# Fitting an antibody to a helix of a YpoC-like protein

A helix that mixes greasy and charged side chains poses an awkward problem: a binder must cover the hydrocarbon without stranding polar groups away from water. Our target, a YpoC-like domain-containing protein from Bacillaceae, offers such a site, with a short loop at its end. All structures and binding effects here come from computational prediction rather than laboratory tests.

Target sequence: MSKPNSVEYQRYFAEWIQLKGHLVLSFKVKNDARNELMEQGINLLTVIIDNATGITPINFSDRITFIKQNKNNYTAFRQLDELFKEMKKKIAVMLILKK

Starting antibody Fv: VH: QVQLQESGPGLVKPSETLSLTCTVSGGLDTDERIYWGWIRQPPGKGLEWIGSISHKGSTLYNPSLKSRVTISVDTSKNQFSLKMNSMTAADTAVYYCAREFLLYGLYSPTTGTLVTVYWGQGTLVTVSS VL: QSALTQPPSVSGAPGQRVAISCTGSSANIGAGSDVHWYQQLPRTAPKLLIYGNKFRPSGVPDRFSGSQSGTSASLVITGLQPEDEADYFCQSWDNSLNQAVFGTGTKVTVL

Computed backbone of the complex, before any changes:
């Protein structure tokens, strides 16, 4: 399993931005797509974490458990977005230090 | 619930300027994905997008109308406006203001579209001498 | 292309299935631009029916479904009801014209 480079991580986070737009609209129009879209977001975050060896968000187990159990909840969506922001920062630091 | 209400004259003489205002109940949403739009529909005919504006004043115009259209936003009044110069009989239509959402495709992230999530009730503008 | 092409009309009896095509080009639907659908009941403003090719806002019955393939999109109404009699418009974005484009509109008649 090859390790993603900077361009591949940029693509992953760009995918989240697209998915986030759909989630924002789905919560505004309150449709059933929220569950499906949240699952896609959780899966994408999992891919990012699996490819970023040794990097995980703070208290990830508790945070992701809450998110998985509350996919129609706007608070869970915001917490998922915070996990993506945290990973983006940690990966940016990792890429600088890697040299 | 967001409500949009168009206001302005229902009759405009040929060659004159149309000026319409849309008042947004609940205020202008400042989310970067929200645009405020104008769409028109000639009687018995289809829909034509005129243009859209973000709360920061960034504009998008239908290129076929761009030379005579100005859309503006007034955040202090929760309003946005349409001015259309050089009106002709072909411009007779129902004019809708709209709240739009910029959405990128899930599998085509560089392709954006404007979803018209909320429509005003529309106002008929007749161009006649 | 300044408009997406739709049939002018379709009809069906209550309970039947009707489909409305929305034909675009490589510059809009074929470039991966999503398709949105609006329902316009007589003498009313349009309302959002389907967005992002297939997603329904709350309050839109699941007998309305949307799909996209190639340069075209389709709106399907199953279990047709008298209240579905309306005009239906598709919408997308055209990358060559740099503008939002609506379909020509389809009148659905319930027999």
């Amino acid at each position: 399993m090859s390790k993603p480079n900077s361009v591949e991580y940029q693509r992953y986070f760009a995918e989240w931005i697209q998915l986030k737009g759909h989630l924002v609209l789905s919560f505004k129009v309150k449709n059933d797509a929220r569950n499906e879209l949240m699952e896609q977001g959780i899966n994408l975050l999992t891919v990012i974490i699996d490819n970023a060896t040794g990097i995980t968000p703070i208290n990830f187990s508790d945070r992701i458990t809450f998110i998985k159990q509350n996919k129609n909840n706007y608070t869970a969506f915001r917490q998922l977005d915070e996990l993506f922001k945290e990973m983006k920062k940690k990966i940016a630091v990792m890429l600088i230090l890697k040299k | 619930q967001v409500q949009l209400q168009e206001s302005g004259p229902g009759l405009v003489k040929p060659s004159e300027t149309l000026s319409l205002t849309c008042t947004v109940s609940g205020g202008l949403d400042t989310d970067e994905r929200i645009y405020w739009g104008w769409i028109r529909q000639p009687p018995g005919k289809g829909l034509e997008w005129i243009g859209s504006i973000s709360h920061k004043g960034s504009t998008l115009y239908n290129p076929s109308l761009k030379s005579r259209v100005t859309i503006s936003v007034d955040t202090s009044k929760n309003q946005f406006s349409l001015k259309m110069n050089s009106m002709t009989a072909a411009d007779t239509a129902v004019y809708y203001c709209a709240r739009e959402f910029l959405l990128y495709g899930l599998y085509s992230p560089t392709t954006g579209t404007l979803v018209t999530v909320y429509w005003g009730q529309g106002t008929l503008v007749t161009v006649s001498s | 292309q300044s408009a997406l092409t739709q049939p002018p009309s379709v009809s069906g009896a209550p309970g039947q299935r009707v489909a409305i095509s929305c034909t675009g080009s490589s510059a809009n639907i074929g470039a991966g631009s999503d398709v949105h659908w609006y329902q316009q009941l007589p003498r009313t403003a349009p309302k959002l029916l389907i967005y992002g090719n297939k997603f329904r806002p709350s309050g839109v019955p699941d007998r309305f479904s949307g799909s996209q393939s190639g340069t075209s999109a389709s709106l399907v109404i199953t279990g047709l009801q008298p209240e579905d009699e309306a005009d239906y418009f598709c919408q997308s974005w055209d990358n060559s014209l740099n503008q939002a484009v609506f379909g020509t509109g389809t009148k659905v008649t319930v027999l």

H: and L: mark the heavy and light chains, each numbered sequentially, and unprefixed residues belong to the target. Initially, CDR-H3 lies along the helix from Q18 to K28, while the light chain meets L25 and the stretch from V29 to A33. Each candidate is built from the baseline, the best design so far, and compared with it.

## H:V115L and L:S58T

Would the binder bind better or worse after H:V115L and L:S58T?

Prediction: Much worse, apparently. H:V115 in CDR-H3 grazes L25, while L:S58 in CDR-L2 rests against K30 and shares a backbone hydrogen bond with V29. Both replacements add bulk, but the candidate has no reliable pose to show whether crowding is responsible.

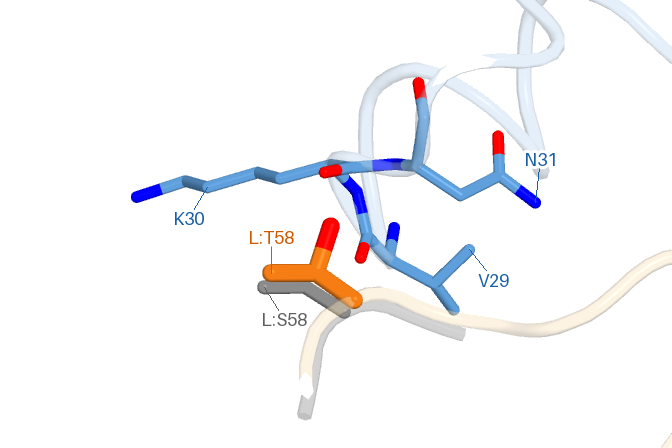
L:S58T overlaid on the baseline pose near V29, K30 and N31, with the old side chain gray, the new one orange and target residues blue. Throughout, dashed lines are the polar contacts of just the one model drawn; some don't hold up in repeat predictions, and the text doesn't count them.

## H:L106I and L:Y51F

What is the expected effect of H:L106I and L:Y51F?

Prediction: Sharply diminished binding. H:L106 in CDR-H3 nestles against L19 and H22. The framework residue L:Y51 covers L25 and V29 and hydrogen-bonds to N31. Phenylalanine lacks its hydroxyl and isoleucine branches earlier than leucine, so either might explain why the complex becomes uncertain.

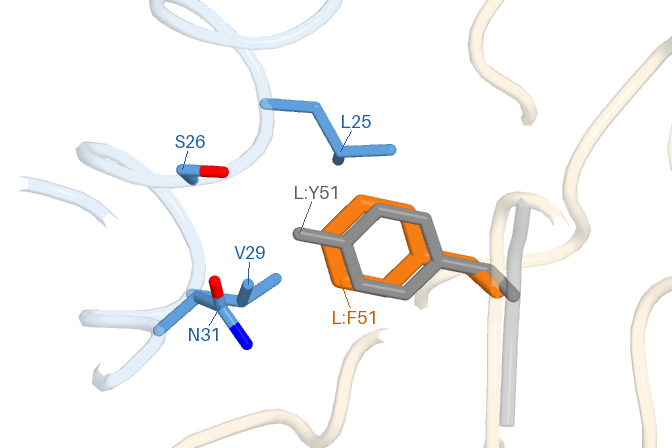
L:Y51F beside L25, S26, V29 and N31.

## H:Y104F and L:R56M

Is H:Y104F with L:R56M an upgrade?

Prediction: More of a sidegrade, so the baseline stays. H:104 in CDR-H3 keeps its backbone hydrogen bond to H22, as does L:56 in CDR-L2 to N31, and L:S58 adds a bond to V29's backbone. Main-chain contacts can survive side-chain swaps, which probably explains the tolerance.

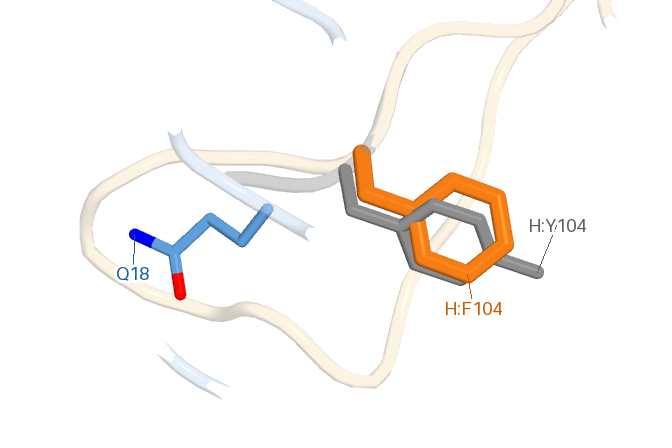
H:Y104F near Q18.

## H:L103F and L:Y51I

What's the binding verdict on H:L103F and L:Y51I?

Prediction: Strongly unfavorable, with no dependable pose. H:L103 in CDR-H3 fits against H22 and L25, where a ring may be too large. Isoleucine at L:51 stays greasy but cannot supply tyrosine's hydrogen bond to N31.

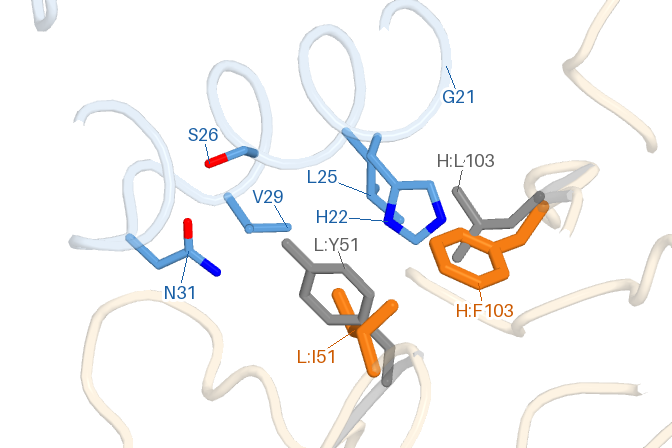
L:Y51I and H:L103F overlaid on the baseline pose near H22, L25, V29 and N31.

## H:Y104L, H:G105P, H:Y107G and H:T110A

Would these CDR-H3 changes disrupt binding?

Prediction: No, they enhance it, and this candidate becomes the baseline. H:L104 retains the backbone bond to H22 and now leans on Q18, as does the unchanged H:L106. H:105 previously just brushed Q18 and H22, and H:107 had no lasting contact. Both now hydrogen-bond to Q18 through their backbones, while H:110 stays uninvolved.

Proline restricts a backbone and glycine permits unusual turns, so together they may shape the loop around the glutamine's amide. No single change can take the credit.

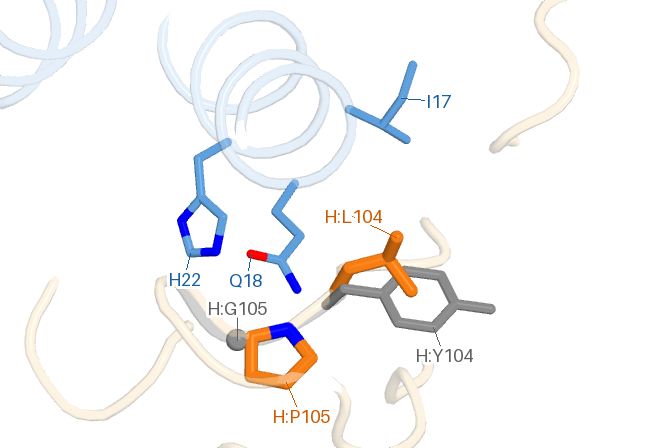
H:Y104L and H:G105P beside I17, Q18 and H22.

## H:R33L, H:L104R, H:V117R and L:Y51T

Would binding be better or worse with this set?

Prediction: Far worse, and the pose is unresolved. Replacing H:R33 in CDR-H1, which touches G21, removes a positive charge near K20. However, new arginines replace H:L104 against Q18 and H:V117 at the edge of L25 and V29, and L:51 loses its ring. Trading greasy cover for charge plausibly costs more than any relief near K20.

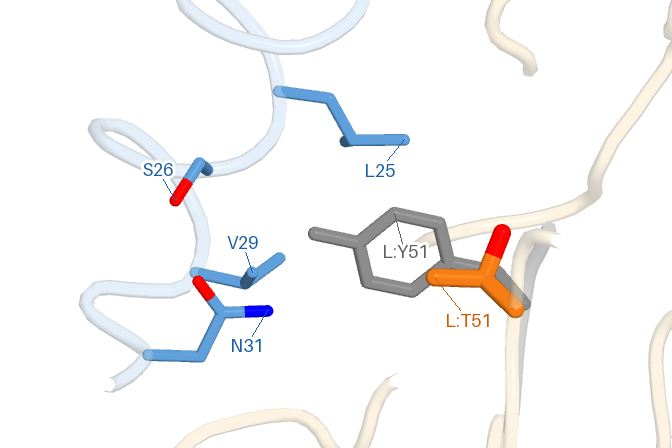
L:Y51T overlaid on the baseline pose near L25, V29 and N31.

## H:D29P, H:D31F, H:L104V and L:Y51F

How should these changes affect binding?

Prediction: They are expected to diminish it greatly. In CDR-H1, proline cannot make H:D29's salt bridge to K28, and a ring replaces H:D31, which skims V24. H:104 shortens beside Q18, and L:51 again loses its hydroxyl. Without a trustworthy pose, these effects cannot be separated.

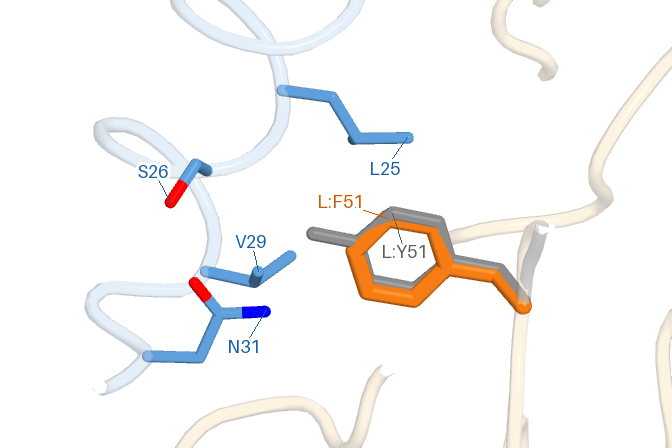
L:Y51F overlaid on the baseline pose near L25, V29 and N31.

## H:D29S, H:P105A, L:Y51R and L:F55K

Is this combination an upgrade?

Prediction: No, a major downgrade, with no settled binding mode. Serine removes the charge paired with K28, and alanine may loosen the turn at Q18. L:Y51 and the CDR-L2 residue L:F55, which covers A33, both become cations, probably poor partners for a greasy patch flanked by lysines.

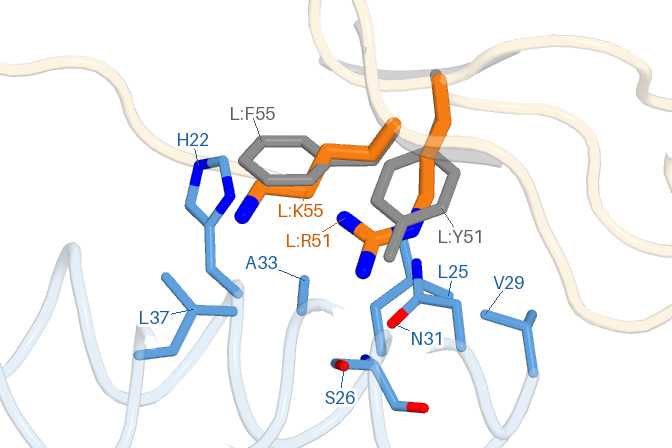
L:Y51R and L:F55K overlaid on the baseline pose near L25, V29, N31 and A33.

## H:W36Y and H:T111P

What's the verdict on H:W36Y and H:T111P?

Prediction: Favorable, with stronger binding, so both enter the baseline. Neither H:36 in CDR-H1 nor H:111 in CDR-H3 consistently touches the target, before or after. Nearby H:I34, though, now rests against K28. A smaller ring or a stiffer loop may help indirectly, but the contacts do not establish how.

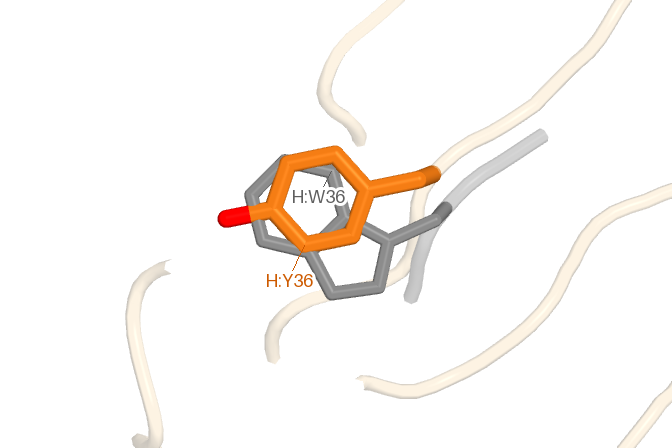
H:W36Y, with no target residue close enough to draw.

## H:E32D, H:R33L, H:K56S and H:L102K

Would these changes disrupt binding?

Prediction: No, binding looks undisturbed, and the baseline stands. H:L33 only brushes G21 and removes the like-charge pairing with K20, for no net gain. The other positions, spread across the heavy-chain CDRs, remain off the interface. This tolerance suggests H:R33L was not the main trouble in its earlier combination.

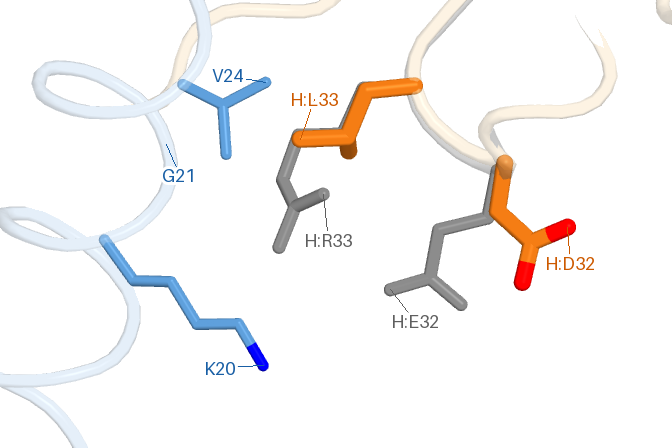
H:R33L and H:E32D near K20, G21 and V24.

## H:L106I, H:S108E, L:D34W and L:Y51R

Would the binder fare better or worse with these?

Prediction: Much worse, with no credible placement on the target. H:L106 now spans Q18, L19 and H22, and H:S108 bonds to Q18 through its backbone, so both changes could unsettle that turn. Tryptophan adds bulk where L:D34 in CDR-L1 skims H22, and L:Y51 is again lost.

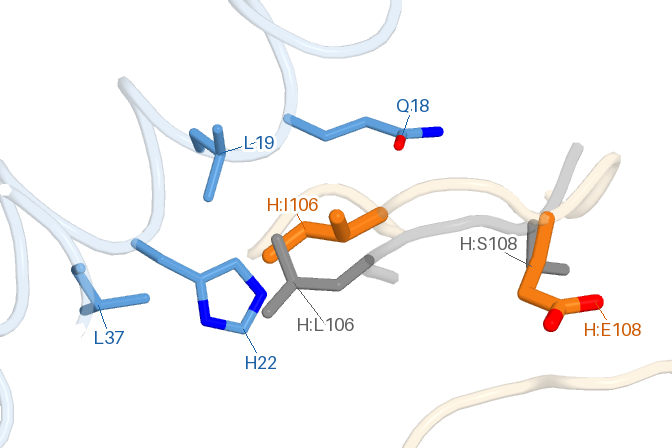
H:L106I and H:S108E overlaid on the baseline pose near Q18, L19 and H22.

## H:L103S and L:F55N

What should we expect from H:L103S and L:F55N?

Prediction: Greatly diminished binding and an uncertain pose. H:L103 covers H22 and L25, and L:F55 in this baseline reaches H22 and A33. Smaller polar replacements would presumably leave those surfaces poorly covered.

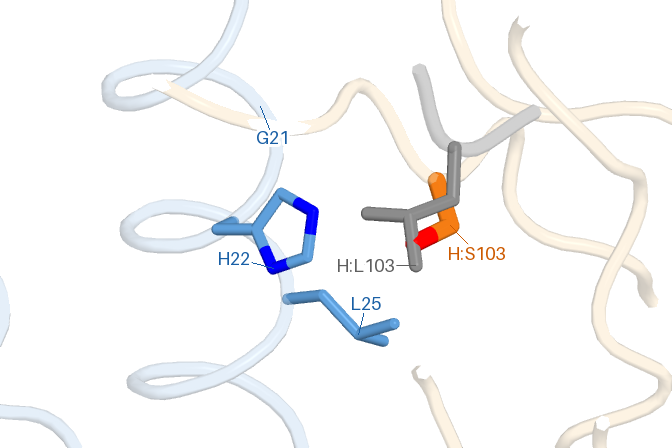
H:L103S overlaid on the baseline pose near G21, H22 and L25.

## H:D29S, H:L103K, H:G107P and L:S58R

Does this set amount to an upgrade?

Prediction: No, a steep downgrade, and no pose is convincing. The K28 salt bridge loses its acid, while positive charges arrive beside L25 and K30. Proline also lacks glycine's flexibility and backbone NH, either of which may matter for H:107's bond to Q18.

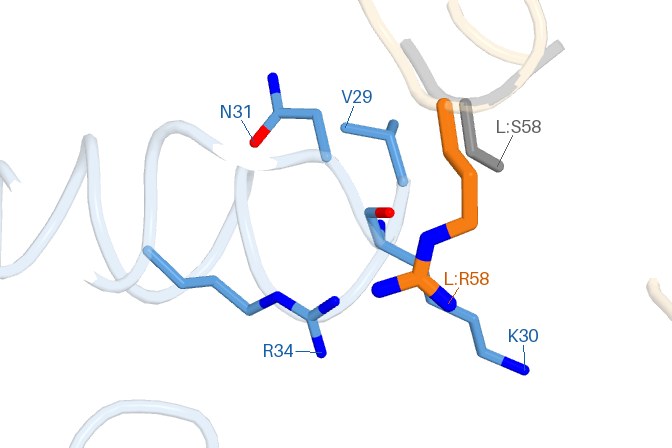
L:S58R overlaid on the baseline pose near V29, K30, N31 and R34.

## H:D31N and H:T116I

What's the binding verdict on H:D31N and H:T116I?

Prediction: Unfavorable, with weaker binding. H:31 grazes V24 as either residue, and H:116 in CDR-H3 makes no lasting contact. Losing a negative charge near a lysine-bearing helix might matter, but the contacts leave the decline unexplained.

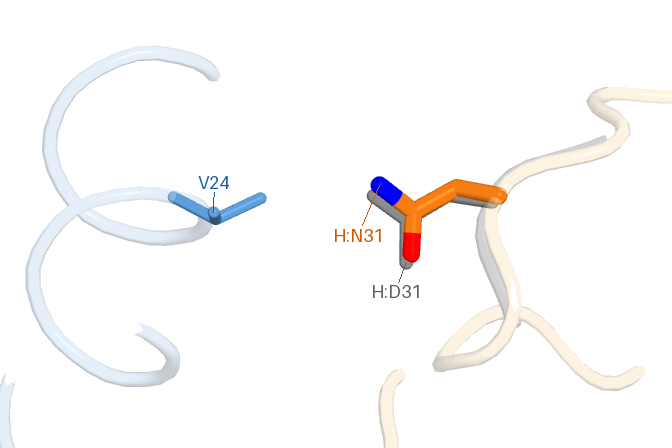
H:D31N beside V24.

## H:R99Y, H:L106H, L:F55H and L:S58T

Would this combination disrupt binding?

Prediction: Yes, severely. H:Y99 in CDR-H3 replaces a like-charge encounter with a hydrogen bond to K28, and L:T58 adds bonds to the backbone of V29 and K30. Yet H:H106 only skims Q18, L19, H22 and their neighbors, and L:H55 merely brushes N31 and A33. H:L104 and H:S108 also lose their hold on Q18. The lost packing seems to outweigh the new hydrogen bonds.

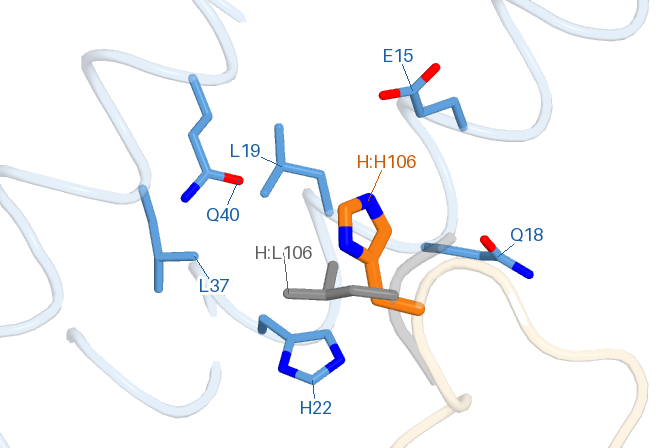
H:L106H among E15, Q18, L19, H22, L37 and Q40.

## H:L60K and H:V117L

Would binding be better or worse after H:L60K and H:V117L?

Prediction: Better, and both join the baseline. Valine at H:117 in CDR-H3 only grazed L25 and V29, whereas the longer leucine sits firmly against L25. H:R99 also no longer lies close to K28. H:60 in CDR-H2 stays off the interface, making improved hydrophobic fit the likelier explanation, though neither change is tried alone.

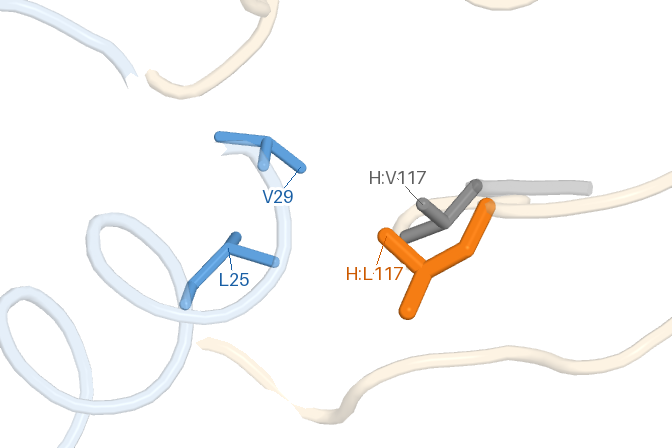
H:V117L beside L25 and V29.

## H:S108N and L:S58N

What is the expected effect of H:S108N and L:S58N?

Prediction: Essentially none, so the baseline is kept. H:N108 preserves the backbone bond to Q18, and L:N58 preserves both the backbone bond to V29 and the contact with K30. These positions seem to work mainly through their main chains.

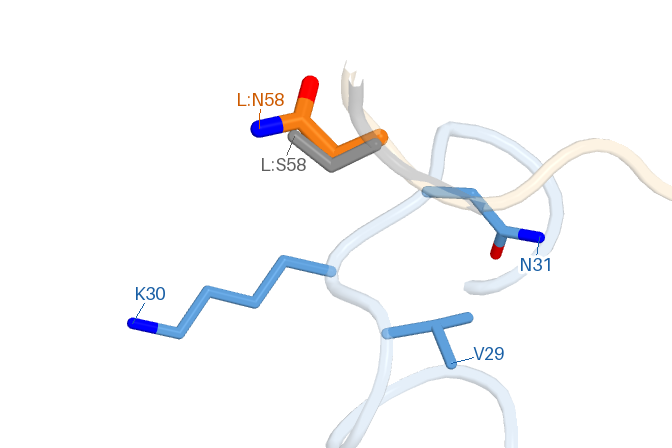
L:S58N beside V29, K30 and N31.

## H:L106N and L:R56Q

Is H:L106N with L:R56Q an upgrade?

Prediction: No, a large downgrade. Asparagine at H:106 keeps contact with H22 but lets go of Q18 and L19, and H:R33 slips off G21. L:Q56 still bonds to N31 through its backbone, as methionine did, so losing the greasy leucine is the more probable cause.

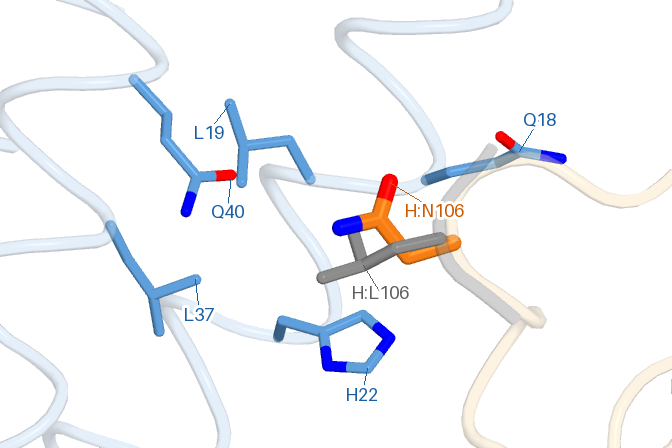
H:L106N near Q18, L19, H22, L37 and Q40.

## The final design and what the target wants

The best design is the H:L60K and H:V117L candidate, which also carries H:W36Y, H:Y104L, H:G105P, H:Y107G, H:T110A and H:T111P. Its modelled interface is confident, and its predicted binding is far better than at the start.

Final sequence: VH: QVQLQESGPGLVKPSETLSLTCTVSGGLDTDERIYYGWIRQPPGKGLEWIGSISHKGSTKYNPSLKSRVTISVDTSKNQFSLKMNSMTAADTAVYYCAREFLLLPLGSPAPGTLVTLYWGQGTLVTVSS VL: QSALTQPPSVSGAPGQRVAISCTGSSANIGAGSDVHWYQQLPRTAPKLLIYGNKFRPSGVPDRFSGSQSGTSASLVITGLQPEDEADYFCQSWDNSLNQAVFGTGTKVTVL

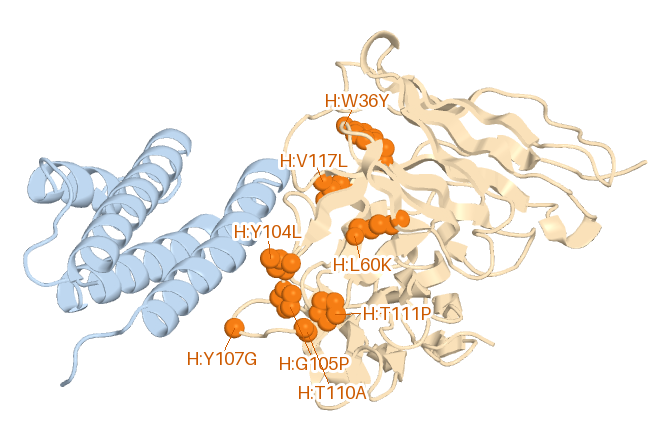
The final complex, with the target pale blue, the binder pale orange and side chains that differ from the start as orange spheres.

The predictions favor well-fitted hydrophobic cover along the helix: H:F101 across G21, V24, L25 and K28, with leucines at H:103, H:106 and H:117 against L19, H22 and L25. Around Q18, they favor a loop that offers backbone hydrogen bonds, here through H:P105, H:G107 and H:S108. K28 pairs with an acid at H:29 and the greasy H:I34.

On the light chain, they favor tyrosine at L:51, whose ring covers L25 and V29 while it hydrogen-bonds to N31, and phenylalanine at L:55 over A33. The backbone contacts at L:56 and L:58 leave more freedom, accepting methionine and asparagine respectively.

Avoid polar or charged replacements in the greasy patch, and be wary of even similar residues there. Every candidate that alters H:D29, H:L103, H:L106, L:Y51 or L:F55 is predicted to bind far worse, although each carries other changes that may share the blame.